Interviewer: The target is an AhpC/TSA family protein from Candidatus Bathyarchaeota archaeon: MKLKTGDPAPPFSLESVNQGKVSLEDYSGKKTLLVFSRYFGCPVCLHDWDALIALMKETGIEVIYFTQSSPETTKKYLEERPVDFPVIPVPEENGRYRVYDDYGVGNFGLGTGVKLLMRAREAKKAGKVHGEYEGKETQSPADFIVDEEGRILRANVSLFEADEIMATLSSLSK

The starting minibinder is: NERFERILREIEEAVRLRLPSDATDEELVEDILYLMSLRYGIKDPERLEILRAAIREIVRRLR

Designer: Every structure and binding outcome here is computed rather than measured.

Interviewer: Does putting alanine in place of the binder's Tyr34 and glutamate in place of its Arg39 strengthen or weaken the complex?

Designer: It greatly weakens the predicted complex. Tyr34 rests on target Leu117 and hydrogen-bonds to target Glu137, while Arg39 hydrogen-bonds to the backbone of target Phe108 and touches target Leu110. The variant has no reliable pose, perhaps because neither replacement side chain can donate those bonds.

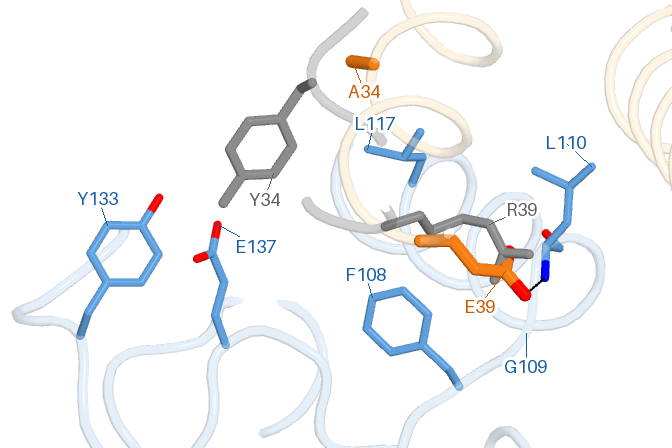
Alanine at 34 and glutamate at 39 near target Phe108, Leu117 and Glu137, with old side chains gray, new ones orange and target residues blue. Each close-up shows one of several predicted models, with close polar atoms joined by dashes; a bond that most other predictions lack is treated as absent in the text.

Interviewer: Is phenylalanine in place of Leu38, with lysine in place of Arg39, a gain or a loss?

Designer: A large predicted loss, with no dependable placement. Leu38 lies against target Glu137, where a ring may fit poorly. Lysine keeps the charge at 39 but may not reproduce arginine's hydrogen bond.

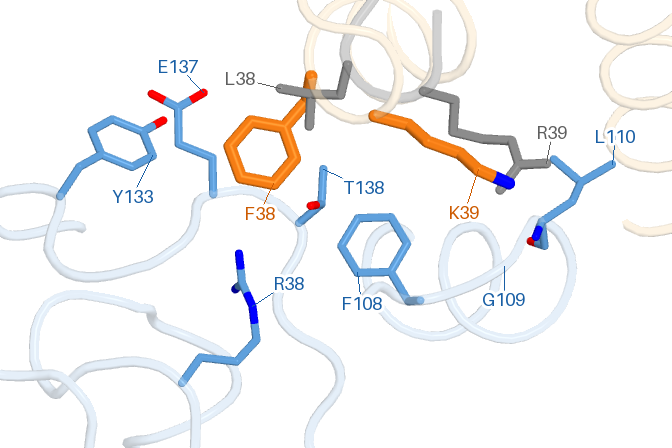
Phenylalanine at 38 and lysine at 39 near target Phe108, Glu137 and Thr138.

Interviewer: Is binding gained or reduced with glycine in place of Leu17 and isoleucine in place of Tyr34?

Designer: Reduced, in the prediction, and the pose is uncertain. Glycine removes the loop side chain that meets target Val114, and isoleucine lacks the hydroxyl for target Glu137. Either could matter.

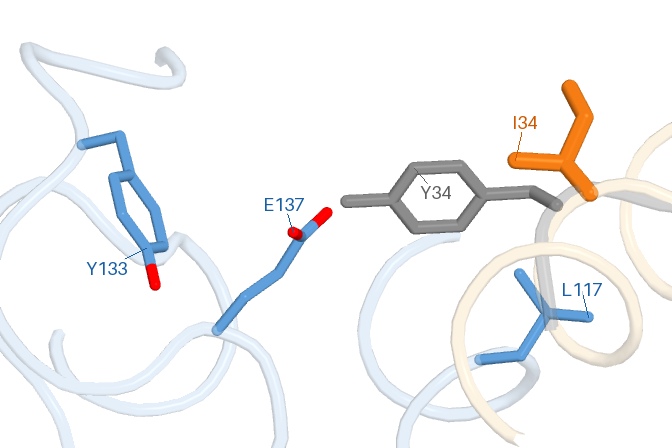
Isoleucine at 34 near target Leu117, Tyr133 and Glu137.

Interviewer: Tell me whether tryptophan in place of Leu35, with tyrosine in place of Leu38, gains or loses affinity.

Designer: It loses much of its predicted affinity. Leu35, on the binder's second helix, nestles among target Phe108, Gly113, Val114 and Leu117. Two bulky rings may hold the helix off this largely nonpolar surface, though no trustworthy pose confirms that.

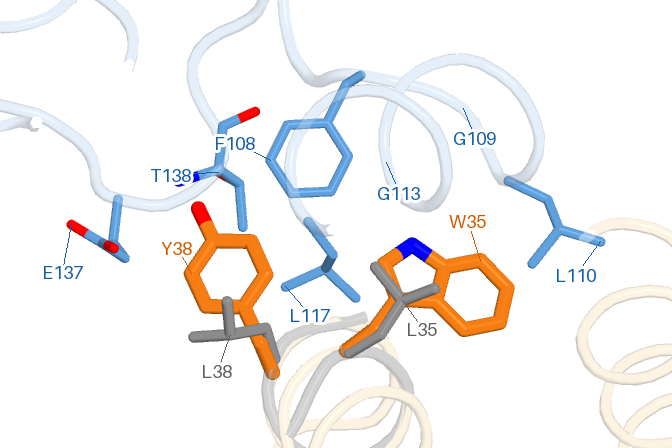
Tryptophan at 35 and tyrosine at 38, overlaid on the earlier pose near target Phe108, Gly113 and Glu137.

Interviewer: Do valine in place of Leu17 and isoleucine in place of Leu35 strengthen or weaken the complex?

Designer: Neither; predicted binding is about the same, so the start remains the running best. The pose shifts: position 35 trades target Val114 for Leu110, and Val17 has no steady partner. Binder Ile11, Ala14 and Asp31 gain packing while Glu13 and Arg18 lose some, so the changes may cancel.

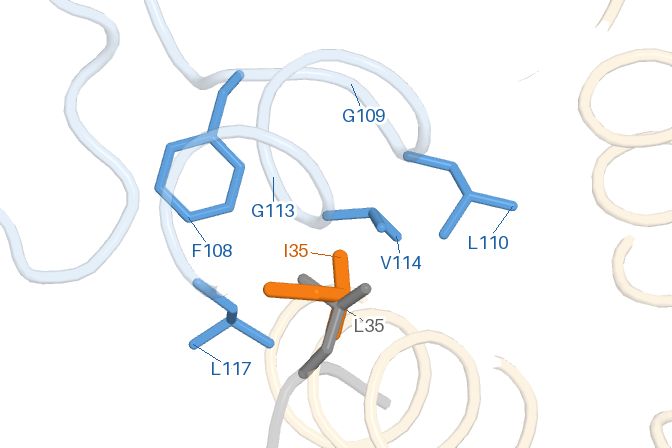
Isoleucine at 35 among target Phe108, Leu110, Gly113 and Leu117.

Interviewer: Is alanine in place of Glu13, with histidine in place of Glu27, a gain or a loss?

Designer: A heavy loss, as modelled, leaving no clear pose. Glu13, on the first helix, touches target Leu110, and Glu27, on the second, lies against target Arg121. Removing a negative charge beside that arginine may contribute.

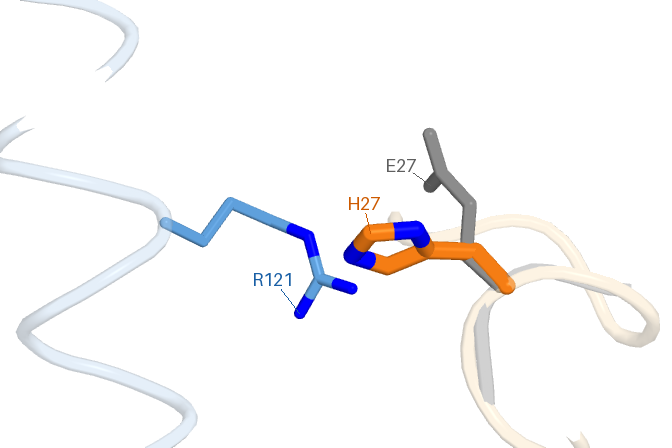
Histidine at 27, overlaid on the earlier pose beside target Arg121.

Interviewer: Is binding gained or reduced with isoleucine in place of Leu35 and phenylalanine in place of Leu38?

Designer: Predicted binding is sharply reduced, and the binder cannot be placed reliably. Isoleucine at 35 is tolerated alongside Val17, so suspicion falls on the ring near target Glu137, though this step does not isolate it.

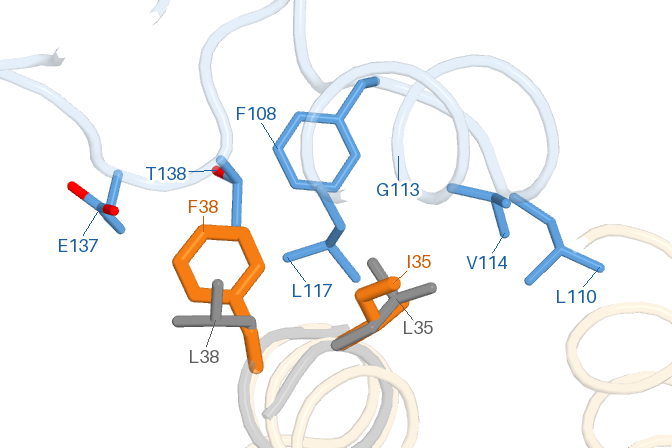
Isoleucine at 35 and phenylalanine at 38, overlaid on the earlier pose near target Phe108, Leu117 and Glu137.

Interviewer: Tell me whether arginine in place of Leu38, with tyrosine in place of Arg39, gains or loses affinity.

Designer: It loses computed affinity by a wide margin. Arginine at 38 could in principle pair with target Glu137, but no convincing pose emerges. Tyrosine may also be unable to keep the bond to the backbone of target Phe108.

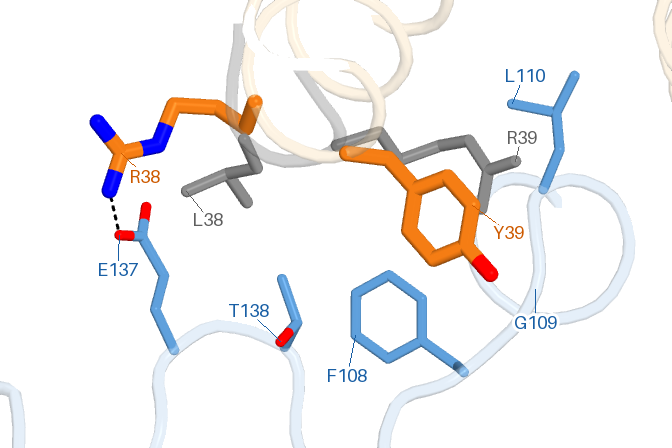
Arginine at 38 and tyrosine at 39 near target Phe108, Leu110 and Glu137.

Interviewer: Do glutamine in place of Glu10 and glutamate in place of Tyr34 strengthen or weaken the complex?

Designer: They weaken the modelled complex severely, leaving its arrangement unresolved. Glu10, on the first helix, leans on target Leu110, and glutamine is similar in shape. Glutamate at 34 replaces a hydrogen-bond donor with a charge that may repel target Glu137.

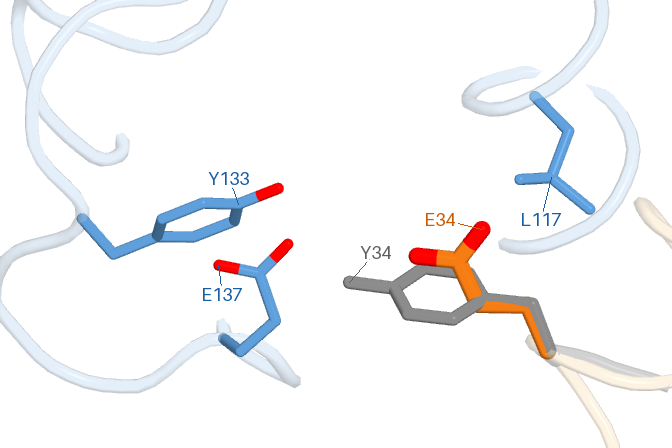
Glutamate at 34, overlaid on the earlier pose near target Leu117 and Glu137.

Interviewer: Is glycine in place of Leu35, with phenylalanine in place of Leu38, a gain or a loss?

Designer: A large loss is predicted, without a credible pose. Glycine leaves nothing to fill the space between target Phe108 and Leu117, and it tends to loosen helices. The suspect ring at 38 is also present.

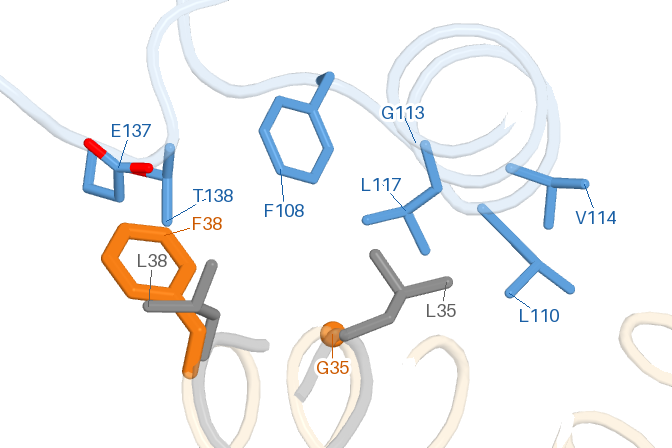
Glycine at 35 and phenylalanine at 38, overlaid on the earlier pose near target Phe108, Leu117 and Glu137.

Interviewer: Is binding gained or reduced with leucine in place of Glu10 and lysine in place of Leu38?

Designer: Greatly reduced, by prediction, with no settled placement. Leucine near target Leu110 and lysine near target Glu137 both look complementary, so the old contacts do not explain this result.

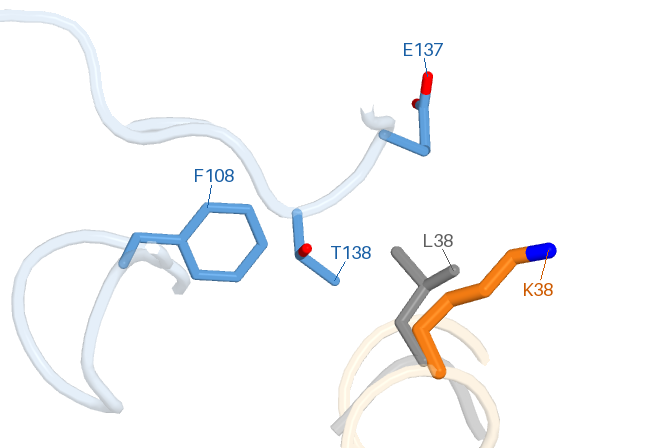
Lysine at 38, overlaid on the earlier pose near target Glu137 and Thr138.

Interviewer: Tell me whether methionine in place of Leu35, with proline in place of Leu38, gains or loses affinity.

Designer: Expected affinity falls steeply, and the new contacts are uncertain. Proline cannot donate a backbone hydrogen bond, so it may distort the helix that presents positions 35 and 39 to target Phe108. Methionine's share is unknown.

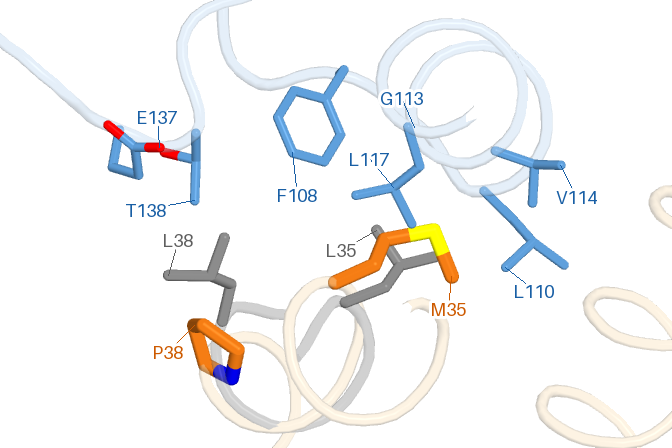
Methionine at 35 and proline at 38, overlaid on the earlier pose near target Phe108, Val114 and Glu137.

Interviewer: Do glutamate in place of Asp22 and phenylalanine in place of Leu35 strengthen or weaken the complex?

Designer: They weaken it greatly in the prediction, which offers no firm pose. Asp22, in the loop, forms a salt bridge with target Lys125, and glutamate keeps that charge. Crowding by the ring against target Gly113 is a plausible cause.

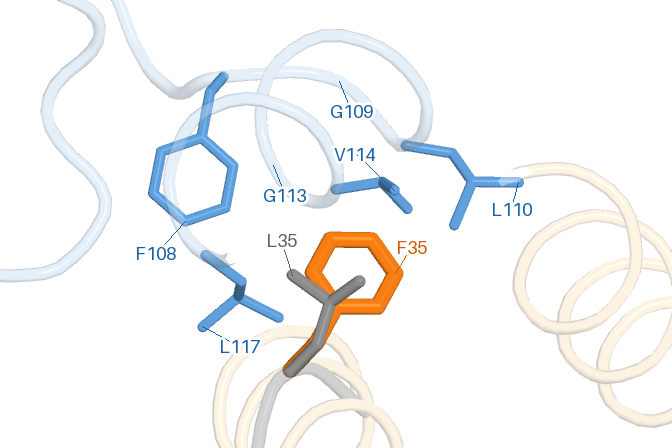
Phenylalanine at 35, overlaid on the earlier pose near target Phe108, Gly113 and Leu117.

Interviewer: Is tryptophan in place of both Ala14 and Arg39 a gain or a loss?

Designer: A large computed loss, with the pose in doubt. Ala14, on the first helix, only grazes target Leu110 and Val114, but that need not mean there is room for tryptophan. Arginine's bond to target Phe108 is also given up.

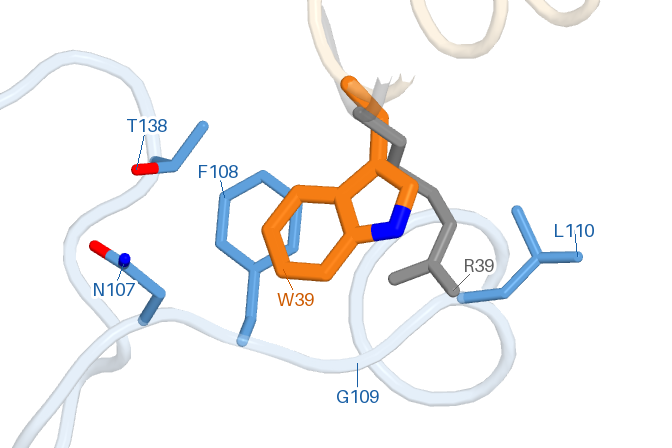
Tryptophan at 39 near target Asn107, Phe108 and Thr138.

Interviewer: Is binding gained or reduced with methionine in place of Leu17 and threonine in place of Ser21?

Designer: Neither; predicted binding is essentially unchanged. Met17 keeps target Val114 and adds Gly111, while Thr21 brushes target Met118 where serine has no steady contact. These loop additions seem too marginal to matter, and the start stays the running best.

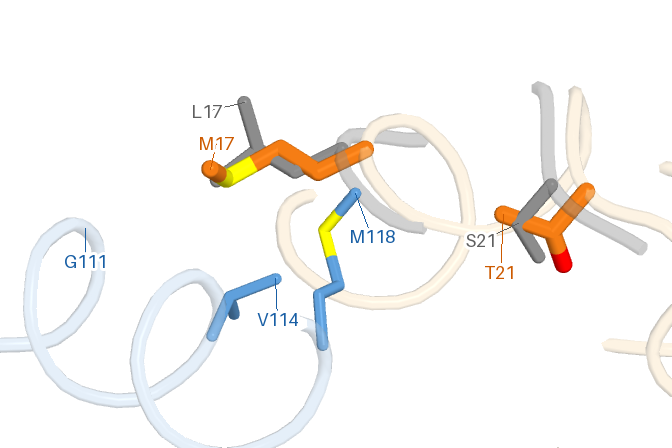
Methionine at 17 and threonine at 21 near target Gly111, Val114 and Met118.

Interviewer: Tell me whether glutamate in place of Arg18, with valine in place of Leu35, gains or loses affinity.

Designer: It gains a great deal of predicted affinity and becomes the running best. Arg18, in the loop, touches target Val114 and Met118 but sits near the like charge of target Arg121; Glu18 only skims target Gly111 and Lys115. Val35 keeps leucine's partners and adds target Leu110.

The pose shifts, bringing binder Ile11 and Ala14 onto target Leu110 and binder Pro20 onto target Met118. The binder gives up packing by Glu13 and Leu17, and the Asp22 salt bridge. Less repulsion and a more compact side chain may both help it settle, but their effects cannot be separated.

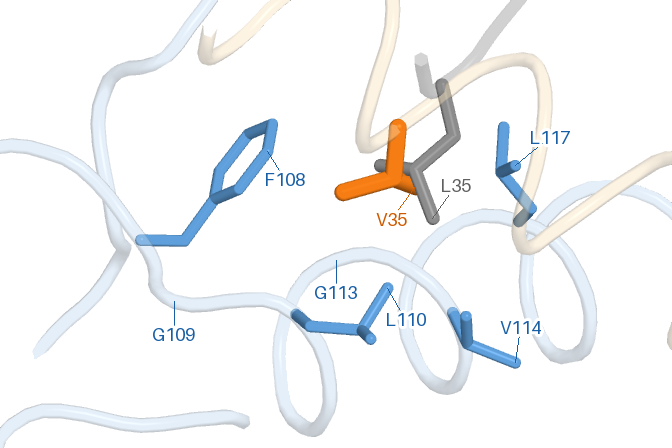
Valine at 35 among target Phe108, Leu110, Gly113, Val114 and Leu117.

Interviewer: On that design, do methionine in place of Leu17 and tyrosine in place of Ala23 strengthen or weaken the complex?

Designer: They strengthen the predicted complex, and both carry forward. Leu17 has no steady contact in this pose, whereas the longer, flexible methionine reaches target Gly111, Val114 and Lys115. Tyr23, also in the loop, meets target Met118 as alanine does, and binder Ile32 eases off target Leu110. Methionine brings no gain in the earlier step with Thr21, so the benefit may depend on the shifted pose or on tyrosine.

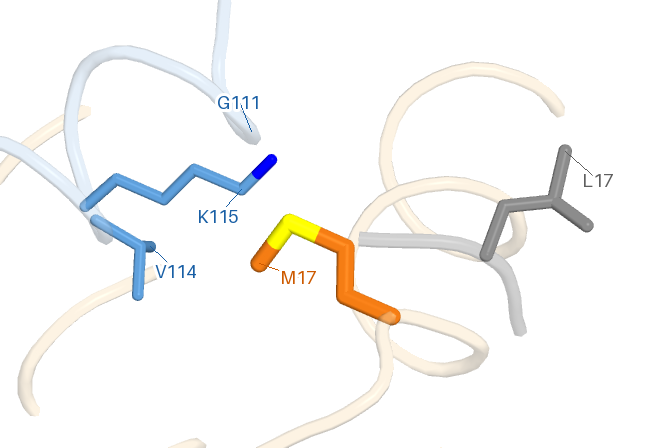
Methionine at 17 near target Gly111, Val114 and Lys115, with the old binder overlaid on the new pose.

Interviewer: Is alanine in place of Ile32, with leucine in place of Val35, a gain or a loss?

Designer: A large predicted loss, so neither is kept. Ile32, on the second helix, only grazes target Leu110 and Val114, while Ala32 rests on that leucine. Leu35 adds target Leu117, but binder Asp31 loses target Val114. The contacts hardly explain so large a drop, though it fits a preference for valine at 35.

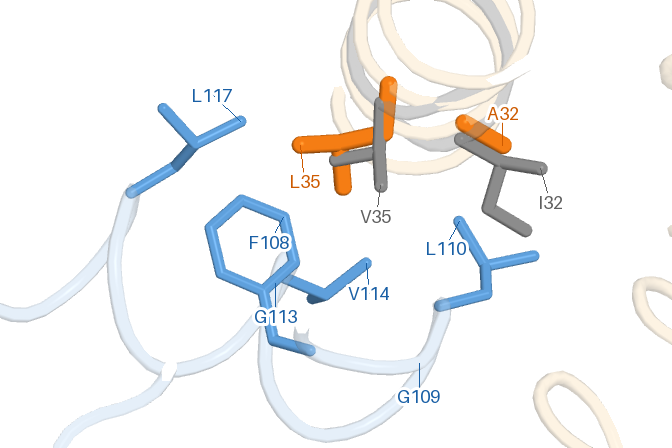
Alanine at 32 and leucine at 35 near target Leu110, Val114 and Leu117.

Interviewer: Is binding gained or reduced with leucine in place of Ile32 and glutamine in place of Tyr34?

Designer: Gained, as computed, and both substitutions join the running best. Leu32 turns a glancing touch into packing against target Val114, which binder Leu28 now reaches too. Tyr34 already lacks its bond to target Glu137 at this stage, and glutamine keeps the contact with target Leu117. Better nonpolar cover of target Val114 may explain the gain, though either substitution could contribute.

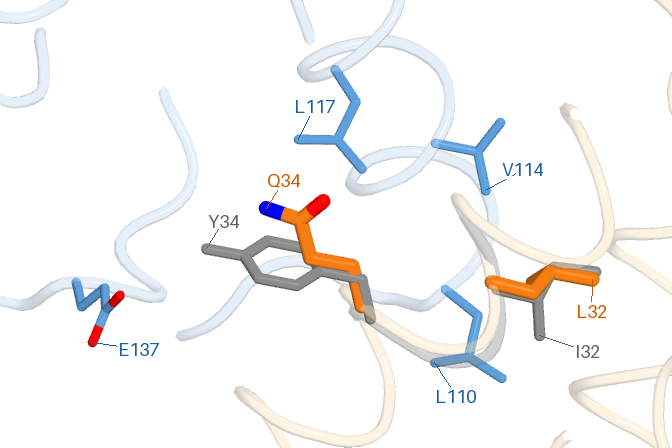
Leucine at 32 and glutamine at 34 near target Val114, Leu117 and Glu137.

Interviewer: Which design is best overall?

Designer: That one, predicted to bind far better than the start. It carries Met17, Glu18, Tyr23, Leu32, Gln34 and Val35: NERFERILREIEEAVRMELPSDYTDEELVEDLLQVMSLRYGIKDPERLEILRAAIREIVRRLR

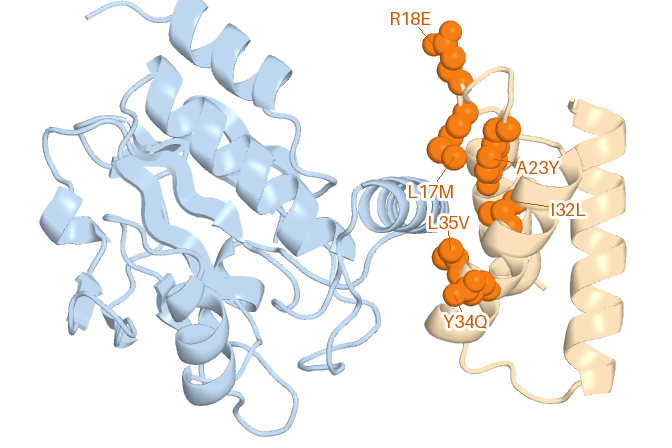
The whole final complex, with the target pale blue, the binder pale orange and side chains that differ from the start as orange spheres.

Interviewer: What does this target want from a binder?

Designer: The predictions favor nonpolar cover along the target helix bearing Leu110, Val114, Leu117 and Met118. In the confidently modelled final interface, the binder's compact Val35 sits at the center. Its Ala14 and Met36 cover target Leu110; its Met17, Leu28 and Leu32 cover target Val114; and its Leu19, Pro20 and Tyr23 gather around target Met118. Uncharged Gln34 lies on target Leu117, and Leu38 on target Glu137.

They also favor keeping the polar anchors: binder Arg39 and Glu10 hydrogen-bond to the target backbone at Phe108 and Leu110 respectively, and binder Asp31 forms a salt bridge with target Arg121.

On the binder, they argue against rings or glycine at 35, alanine or glutamate at 34, replacing Leu38 or Arg39, and probably positive charge at 18. Because the substitutions all come in pairs, each preference for a single position remains an inference.